Mutations in a nanobody designed against a bacterial cupin domain

The target is an (S)-ureidoglycine aminohydrolase cupin domain-containing protein from Betaproteobacteria, with the sequence: MNSTTQPSLPTLTDFLGRPAPSHDNPRPDRLVKGNPDRTTWTHYSATQGDFDCGIWACEPGAWRIAFPAGKEEFFHVISGRLRITSLAGEAREFGPGDACVIPAGFEGVFEVLEPVRKHFVVIDRNAS

The starting binder is a 124-residue nanobody (VHH), with the sequence: EVQLLESGGGEVQPGGSLRLSCAASGFTVSDNPMSWYRQAPGKQREWVSTINVDGDTFYAESVKGRFTISRDNAKNTLYLQMSSLRAEDTAVYYCATQLVILVGGYYVILKDYWGQGTLVTVKP

A model of the two together, with the target as the first chain:
Amino acid sequence: MNSTTQPSLPTLTDFLGRPAPSHDNPRPDRLVKGNPDRTTWTHYSATQGDFDCGIWACEPGAWRIAFPAGKEEFFHVISGRLRITSLAGEAREFGPGDACVIPAGFEGVFEVLEPVRKHFVVIDRNAS
Amino acid sequence: EVQLLESGGGEVQPGGSLRLSCAASGFTVSDNPMSWYRQAPGKQREWVSTINVDGDTFYAESVKGRFTISRDNAKNTLYLQMSSLRAEDTAVYYCATQLVILVGGYYVILKDYWGQGTLVTVKP
Repeated sequence: MNSTTQPSLPTLTDFLGRPAPSHDNPRPDRLVKGNPDRTTWTHYSATQGDFDCGIWACEPGAWRIAFPAGKEEFFHVISGRLRITSLAGEAREFGPGDACVIPAGFEGVFEVLEPVRKHFVVIDRNAS
Repeated sequence: EVQLLESGGGEVQPGGSLRLSCAASGFTVSDNPMSWYRQAPGKQREWVSTINVDGDTFYAESVKGRFTISRDNAKNTLYLQMSSLRAEDTAVYYCATQLVILVGGYYVILKDYWGQGTLVTVKP
């Protein structure tokens, strides 16, 4: 055992563990179709609350999304299929291996076409 | 032309019942998520209930078990049946939709539409 007064160094976080899942559904006033069950495995949360990442799964359904200022999400689809349609009506589908950034202020419809799993990273520049 | 027209508001004693109606024109009620919101004097507008395109219904915790949302597709009308009314239910009630259409098999949000509101007053 080394006798050291150095503070603990940051360690890496991988996604091999099994964090306790959390479960939710879309906000009821945003539902378009269904009421899909969503499961989140959060692998890392920054102490400031401004950075979260992990794995997310969702059953088929559709709901409106509206990202506030300062919030953005990167995701990479592991399995399944989803579609995001902007307010301008431009639709993009994402399947296994595809990646996307949902930028701050984005509004549209998030639709899960086949049960989806994705890696996600969410930042919130307005977290304190 | 999309229009939403609420009716059925009025004064009622505590514990009483009212049914609100929202007549829709310019779109099909059953093809869109439809919601009720309310705004009490001096407060932010709050969500009350939603019926989605599948016909599933959802309620704010404050009204669960007392309010029932429904629709009559033949009349193109949304309803809110309110029972066991309390003083805190006093508000202007609005029906609303974020109108969606299917384009090439996917949902497109067109526009927010709101009714003019109908006043519900529950006497203290």

The site on the target combines a loop, P28 to N35, with a mostly strand surface that includes R64, R83, L87, G89 and V109. Initially, the binder's framework residues Y37 and W47 and its CDR2 meet the loop, while CDR3 covers the strands. Numbering is sequential along each chain and follows no antibody scheme. All structures and effects on binding are computed predictions, not measurements. Each variant is made from, and compared with, the best design so far, called the reference.

The modeled complex suggests that G105->D with Y107->R, both in CDR3, loosens binding. In the reference, the G105 backbone hydrogen-bonds to target R83, and Y107 lies against target V32, K33, A62, V109 and E111. The variant cannot be placed reliably. Losing either the flexible glycine or the broad aromatic contact could be responsible.

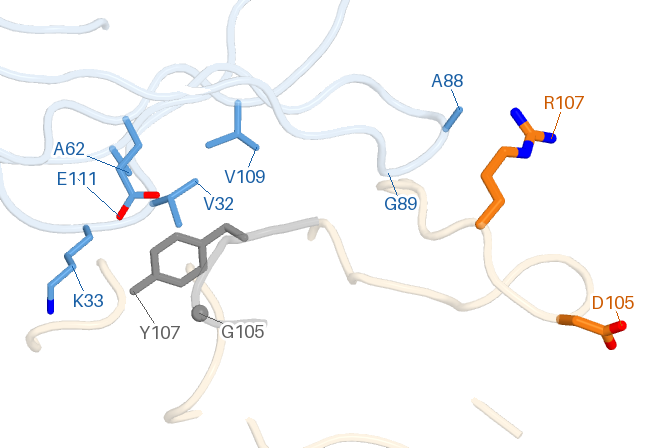
G105->D and Y107->R are overlaid on the earlier pose, with old side chains gray, new ones orange, and target residues, including V32, K33 and E111, blue. These views use one predicted model apiece and draw its polar contacts as dashes; the discussion ignores those that don't recur across predictions.

It seems from the prediction that the F58->Q variant binds far less strongly than the reference. This CDR2 phenylalanine rests on target P28, L31 and N35, and with glutamine no dependable binding mode emerges. A flexible amide is probably a poor substitute for a ring on this largely nonpolar patch.

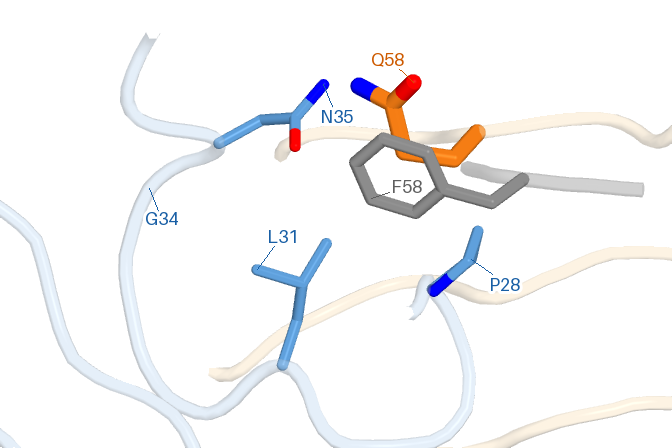
F58->Q is shown with target P28, L31, G34 and N35.

Introduced into CDR3, V100->I is predicted to be neutral for binding. Valine has no consistent target contact, and isoleucine only grazes target V32, so the extra carbon appears to add little. The reference keeps V100.

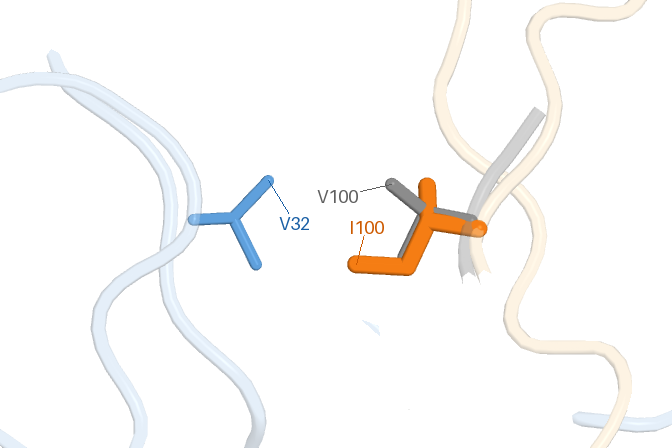
V100->I is shown with target V32.

For Q98->F with Y106->R, both in CDR3, the computed consequence is a large gain in binding. Q98 hydrogen-bonds to and leans on target R64, whereas F98 gives up the bond and spreads across target R30, V32 and R64. R106 keeps the tyrosine's contacts with target R83 and A91, loses target T85, and adds a hydrogen bond to the target G89 backbone. Elsewhere, binder T50 reaches target D29, while binder V53 loses its backbone bond to target V32 and its contact with target K33. The phenyl ring plausibly suits the valine and the nonpolar stems of the arginines, but the gain cannot be assigned to either mutation alone. Both are carried forward.

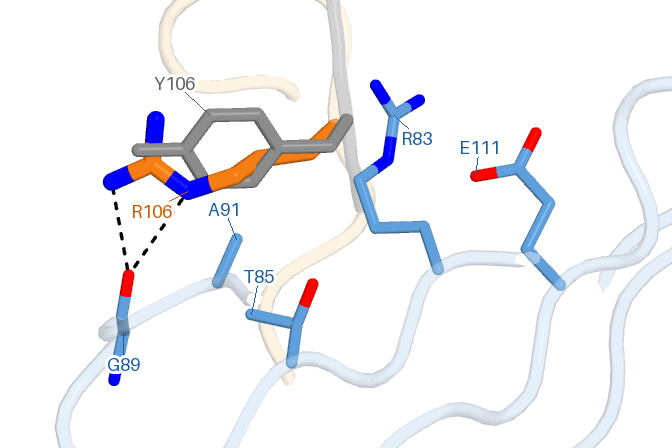
Y106->R is shown with target R83, T85, G89 and A91.

Following D54->G in CDR2 and V100->K in CDR3, the complex shows severely impaired predicted binding. In the reference, D54 hydrogen-bonds to the target G34 backbone and V100 brushes target V32. The variant's placement is uncertain. Glycine removes a hydrogen-bonding side chain and lysine brings charge near a nonpolar residue, and either may be costly.

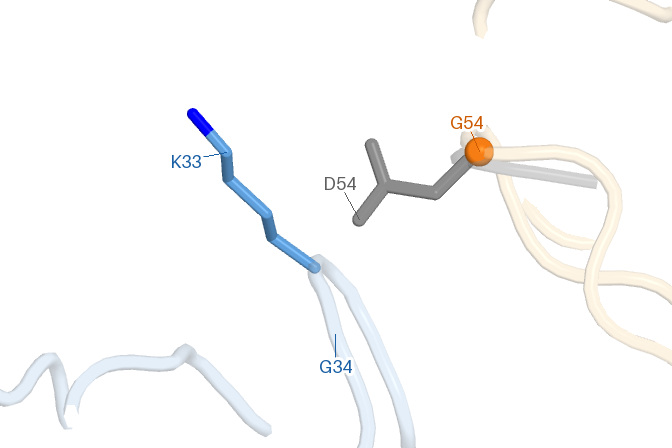
D54->G is overlaid on the earlier pose beside target K33 and G34.

The modeled complex suggests that F98->Y with V100->L, in CDR3, weakens binding. Y98 still lies on target R30 and V32 and hydrogen-bonds to the backbone of target R30 and L31, but it leaves target R64. L100 meets target V32 more fully than valine does. The added contacts may not repay the lost packing or the cost of burying a hydroxyl, though the leucine could also contribute.

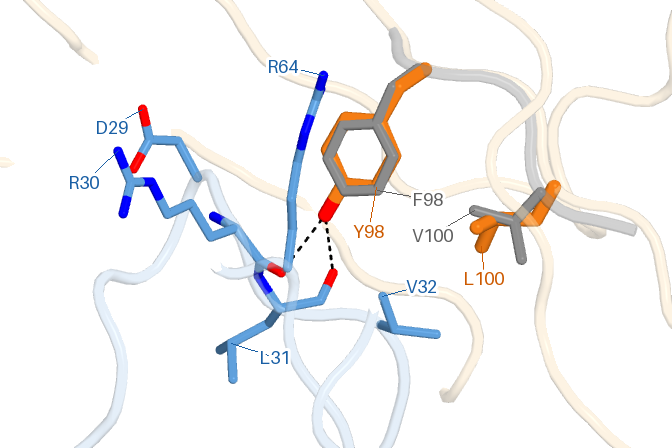
F98->Y and V100->L are shown with target R30, L31, V32 and R64.

The I109->G variant seems, in the model, to bind much less strongly than the reference. This CDR3 isoleucine sits among target R64, L87, G108 and V109, and without it the binder finds no well-defined position. Glycine presumably leaves that patch uncovered and makes the loop more mobile.

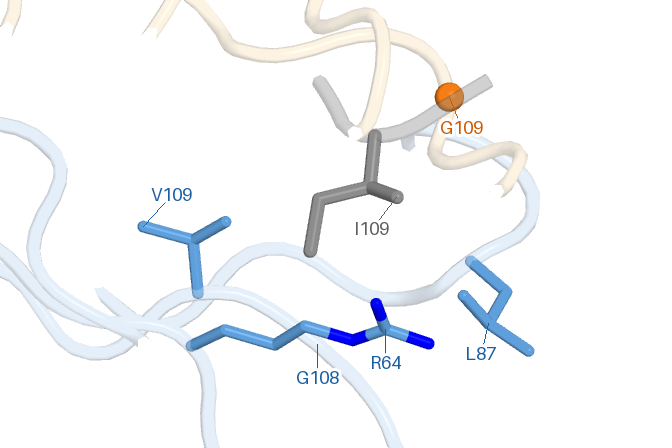
I109->G is shown with target R64, L87, G108 and V109.

Introduced into CDR3, V100->P is a major setback for predicted binding. Valine makes only glancing contact with target V32, which does not explain why the proline variant lacks a reliable pose. Since isoleucine is tolerated here in the starting design, the likely problem is that proline restricts the backbone and removes its amide hydrogen.

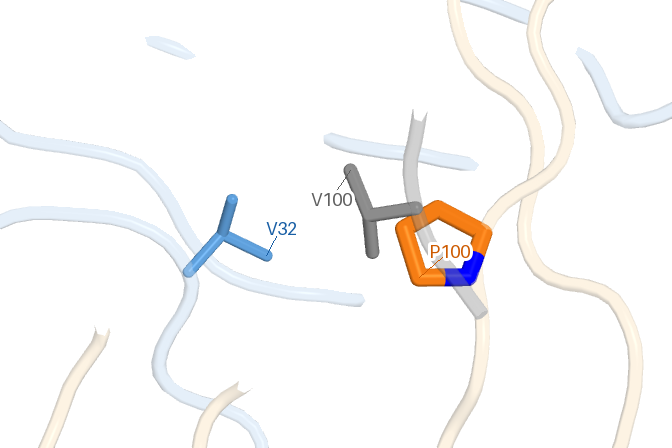
V100->P is shown with target V32.

For D112->W in CDR3, the computed consequence is a large loss of binding. Aspartate forms a salt bridge with target R64, whereas tryptophan merely rests against it. Binder F98 gains contact with target L87, but binder Y37 loses its hydrogen bond to target D29, and binder T50 leaves target P28 and D29. Besides removing a charge pair, the bulky ring may shift the binder on the target loop.

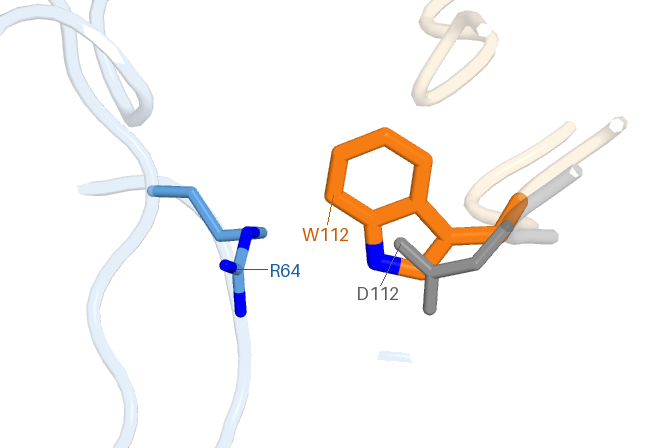
D112->W is shown with target R64.

Following I109->N, the modeled complex shows impaired binding. Asparagine hydrogen-bonds to target R64 and still touches target L87, but it gives up target G108 and V109. Binder V53 regains its backbone bond to target V32 and its contact with target K33, while binder T50 loses target D29. Together with the glycine result, this suggests that binder position 109 needs nonpolar bulk, which a polar side chain only partly replaces.

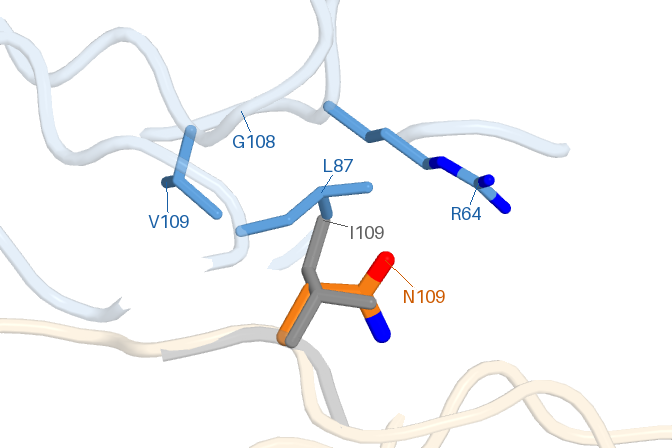
I109->N is shown with target R64, L87, G108 and V109.

The model suggests that R106->Q with Y107->Q, in CDR3, greatly loosens binding. In the reference, R106 lies along target R83 and A91 and bonds to the target G89 backbone, while Y107 spans the target's loop and strands, from V32 to V109. The variant yields no trustworthy arrangement. Glutamine offers neither arginine's reach nor tyrosine's flat surface, but the two effects cannot be separated.

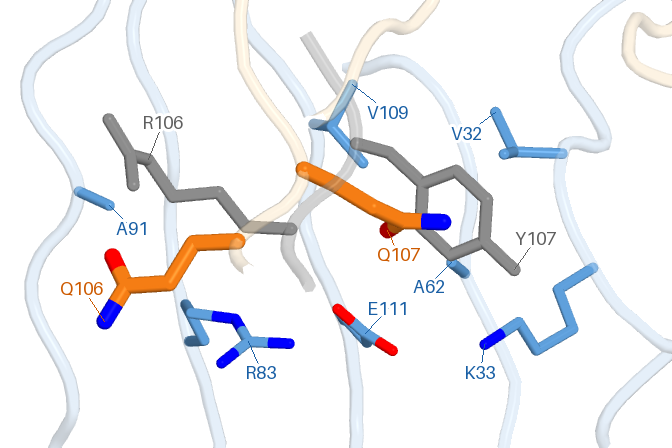
R106->Q and Y107->Q are shown with target V32, K33, R83, A91 and V109.

It seems that the P33->E variant, altered in CDR1, has far weaker predicted binding than the reference. Binder P33 only skims target L31, yet the glutamate variant has no settled placement. Contacts alone do not account for this. Proline may hold CDR1 in shape, or a charge may be poorly accommodated here.

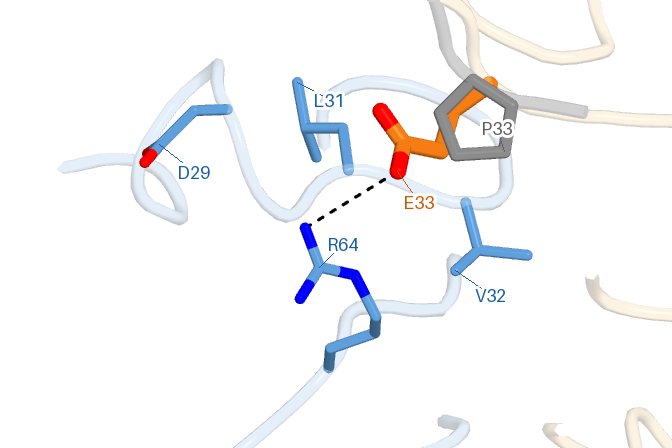
P33->E is shown with target D29, L31, V32 and R64.

Introduced into CDR2, T50->S is a large improvement for predicted binding. Threonine presses against target P28 and D29, whereas serine, one methyl group smaller, hardly reaches them. Nearby, binder V53 recovers its backbone hydrogen bond to target V32 and its contact with target K33, and binder D54 gains a salt bridge to that lysine. Binder Y107 loses contact with target E111. Removing the methyl plausibly lets CDR2 settle better along the target loop, so that the benefit arises at neighboring positions. S50 joins F98 and R106 in the reference.

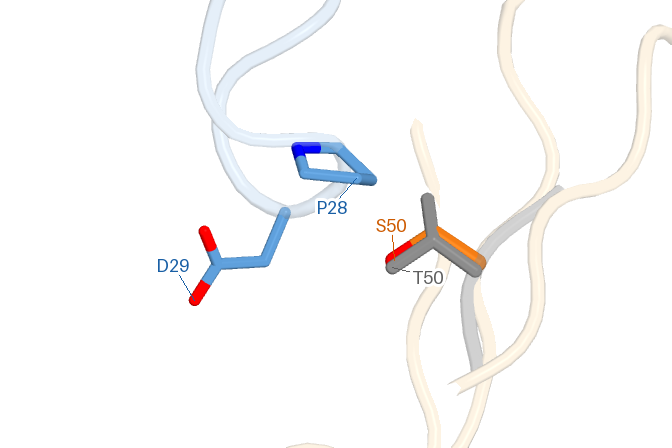
T50->S is shown with target P28 and D29.

For V108->Y in CDR3, the computed consequence is a loss of binding. Tyrosine keeps the valine's contact with target G89 and adds target T85, and binder I109 picks up target G108. However, binder R106 loses its hydrogen bond to the target G89 backbone. The larger ring may displace an interaction worth more than the packing it adds.

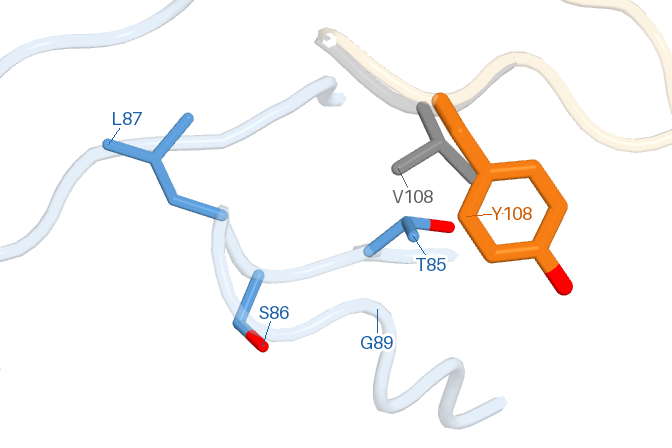
V108->Y is shown with target T85, S86, L87 and G89.

Following F98->D and the reversion R106->Y, the complex shows strongly impaired predicted binding. D98 forms a salt bridge with target R64 but abandons target R30 and V32, and binder D112 loses its own bridge to R64. Y106 regains target T85 and lacks the bond to target G89. Binder V53 no longer packs against target V32, while binder Y107 regains target E111. The new aspartate appears to replace an existing charge pair at the expense of nonpolar contact, although the reversion may share responsibility.

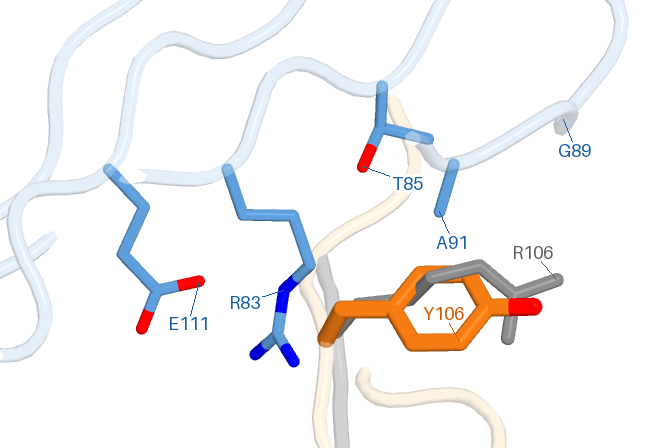
R106->Y is shown with target R83, T85, G89 and A91.

The modeled complex suggests that V53->D in CDR2 loosens binding. Valine lies against target V32 and K33 and pairs backbone to backbone with V32, whereas aspartate holds no lasting contact. Binder N52 and D54 lose their hydrogen bonds to target G34, and D54 its salt bridge to target K33, although binder Y107 regains target E111. A charge at this nonpolar contact seems to lift the surrounding segment off the target loop.

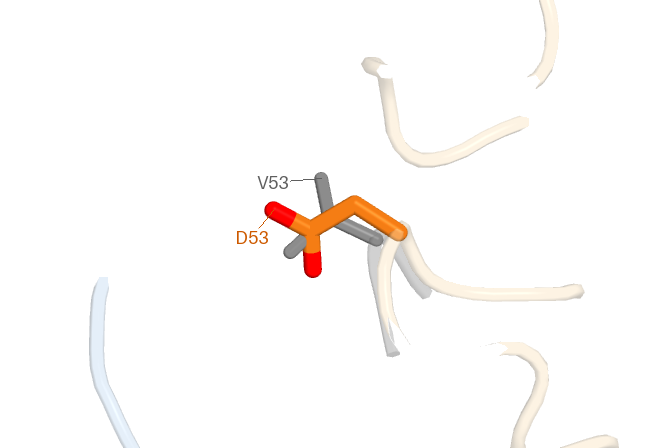
V53->D is shown with the earlier binder overlaid on the new pose.

The best design overall carries T50->S, Q98->F and Y106->R. Its interface is modeled with confidence, and it is predicted to bind far better than the starting nanobody. Its sequence is: EVQLLESGGGEVQPGGSLRLSCAASGFTVSDNPMSWYRQAPGKQREWVSSINVDGDTFYAESVKGRFTISRDNAKNTLYLQMSSLRAEDTAVYYCATFLVILVGGRYVILKDYWGQGTLVTVKP

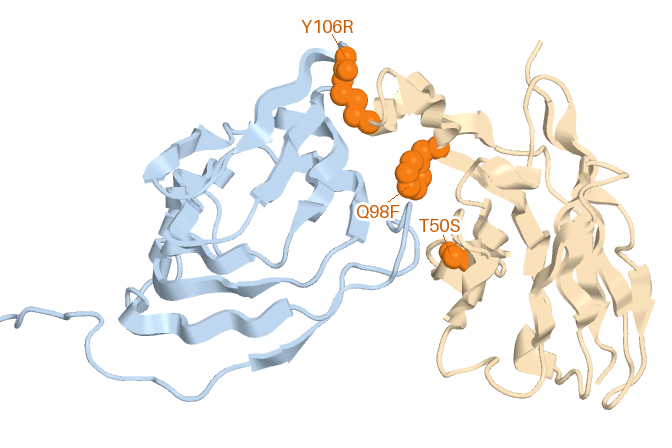
The whole final complex is shown with the target pale blue, the binder pale orange, and side chains that differ from the start as orange spheres.

Along the target's P28 to N35 loop, the predictions favor a binder with an aromatic F58, a nonpolar V53 and a small serine at position 50, with N52 and D54 bonding to the target G34 backbone and D54 pairing with target K33. Binder Y37 and W47 also contact this loop, though neither is varied. In CDR3, they favor nonpolar bulk at I109, a negative charge at D112 opposite target R64, and a compact V108. Binder F98 and R106 are favored as a pair, and the support for keeping G105 and the aromatic Y107 likewise comes only from double mutations.

The predictions disfavor acidic residues at binder positions 33 and 53, proline at 100, large rings at 108 and 112, and polar replacements at 58 and 109. On this target, an added hydrogen bond or salt bridge is not expected to help when it comes at the cost of existing nonpolar packing.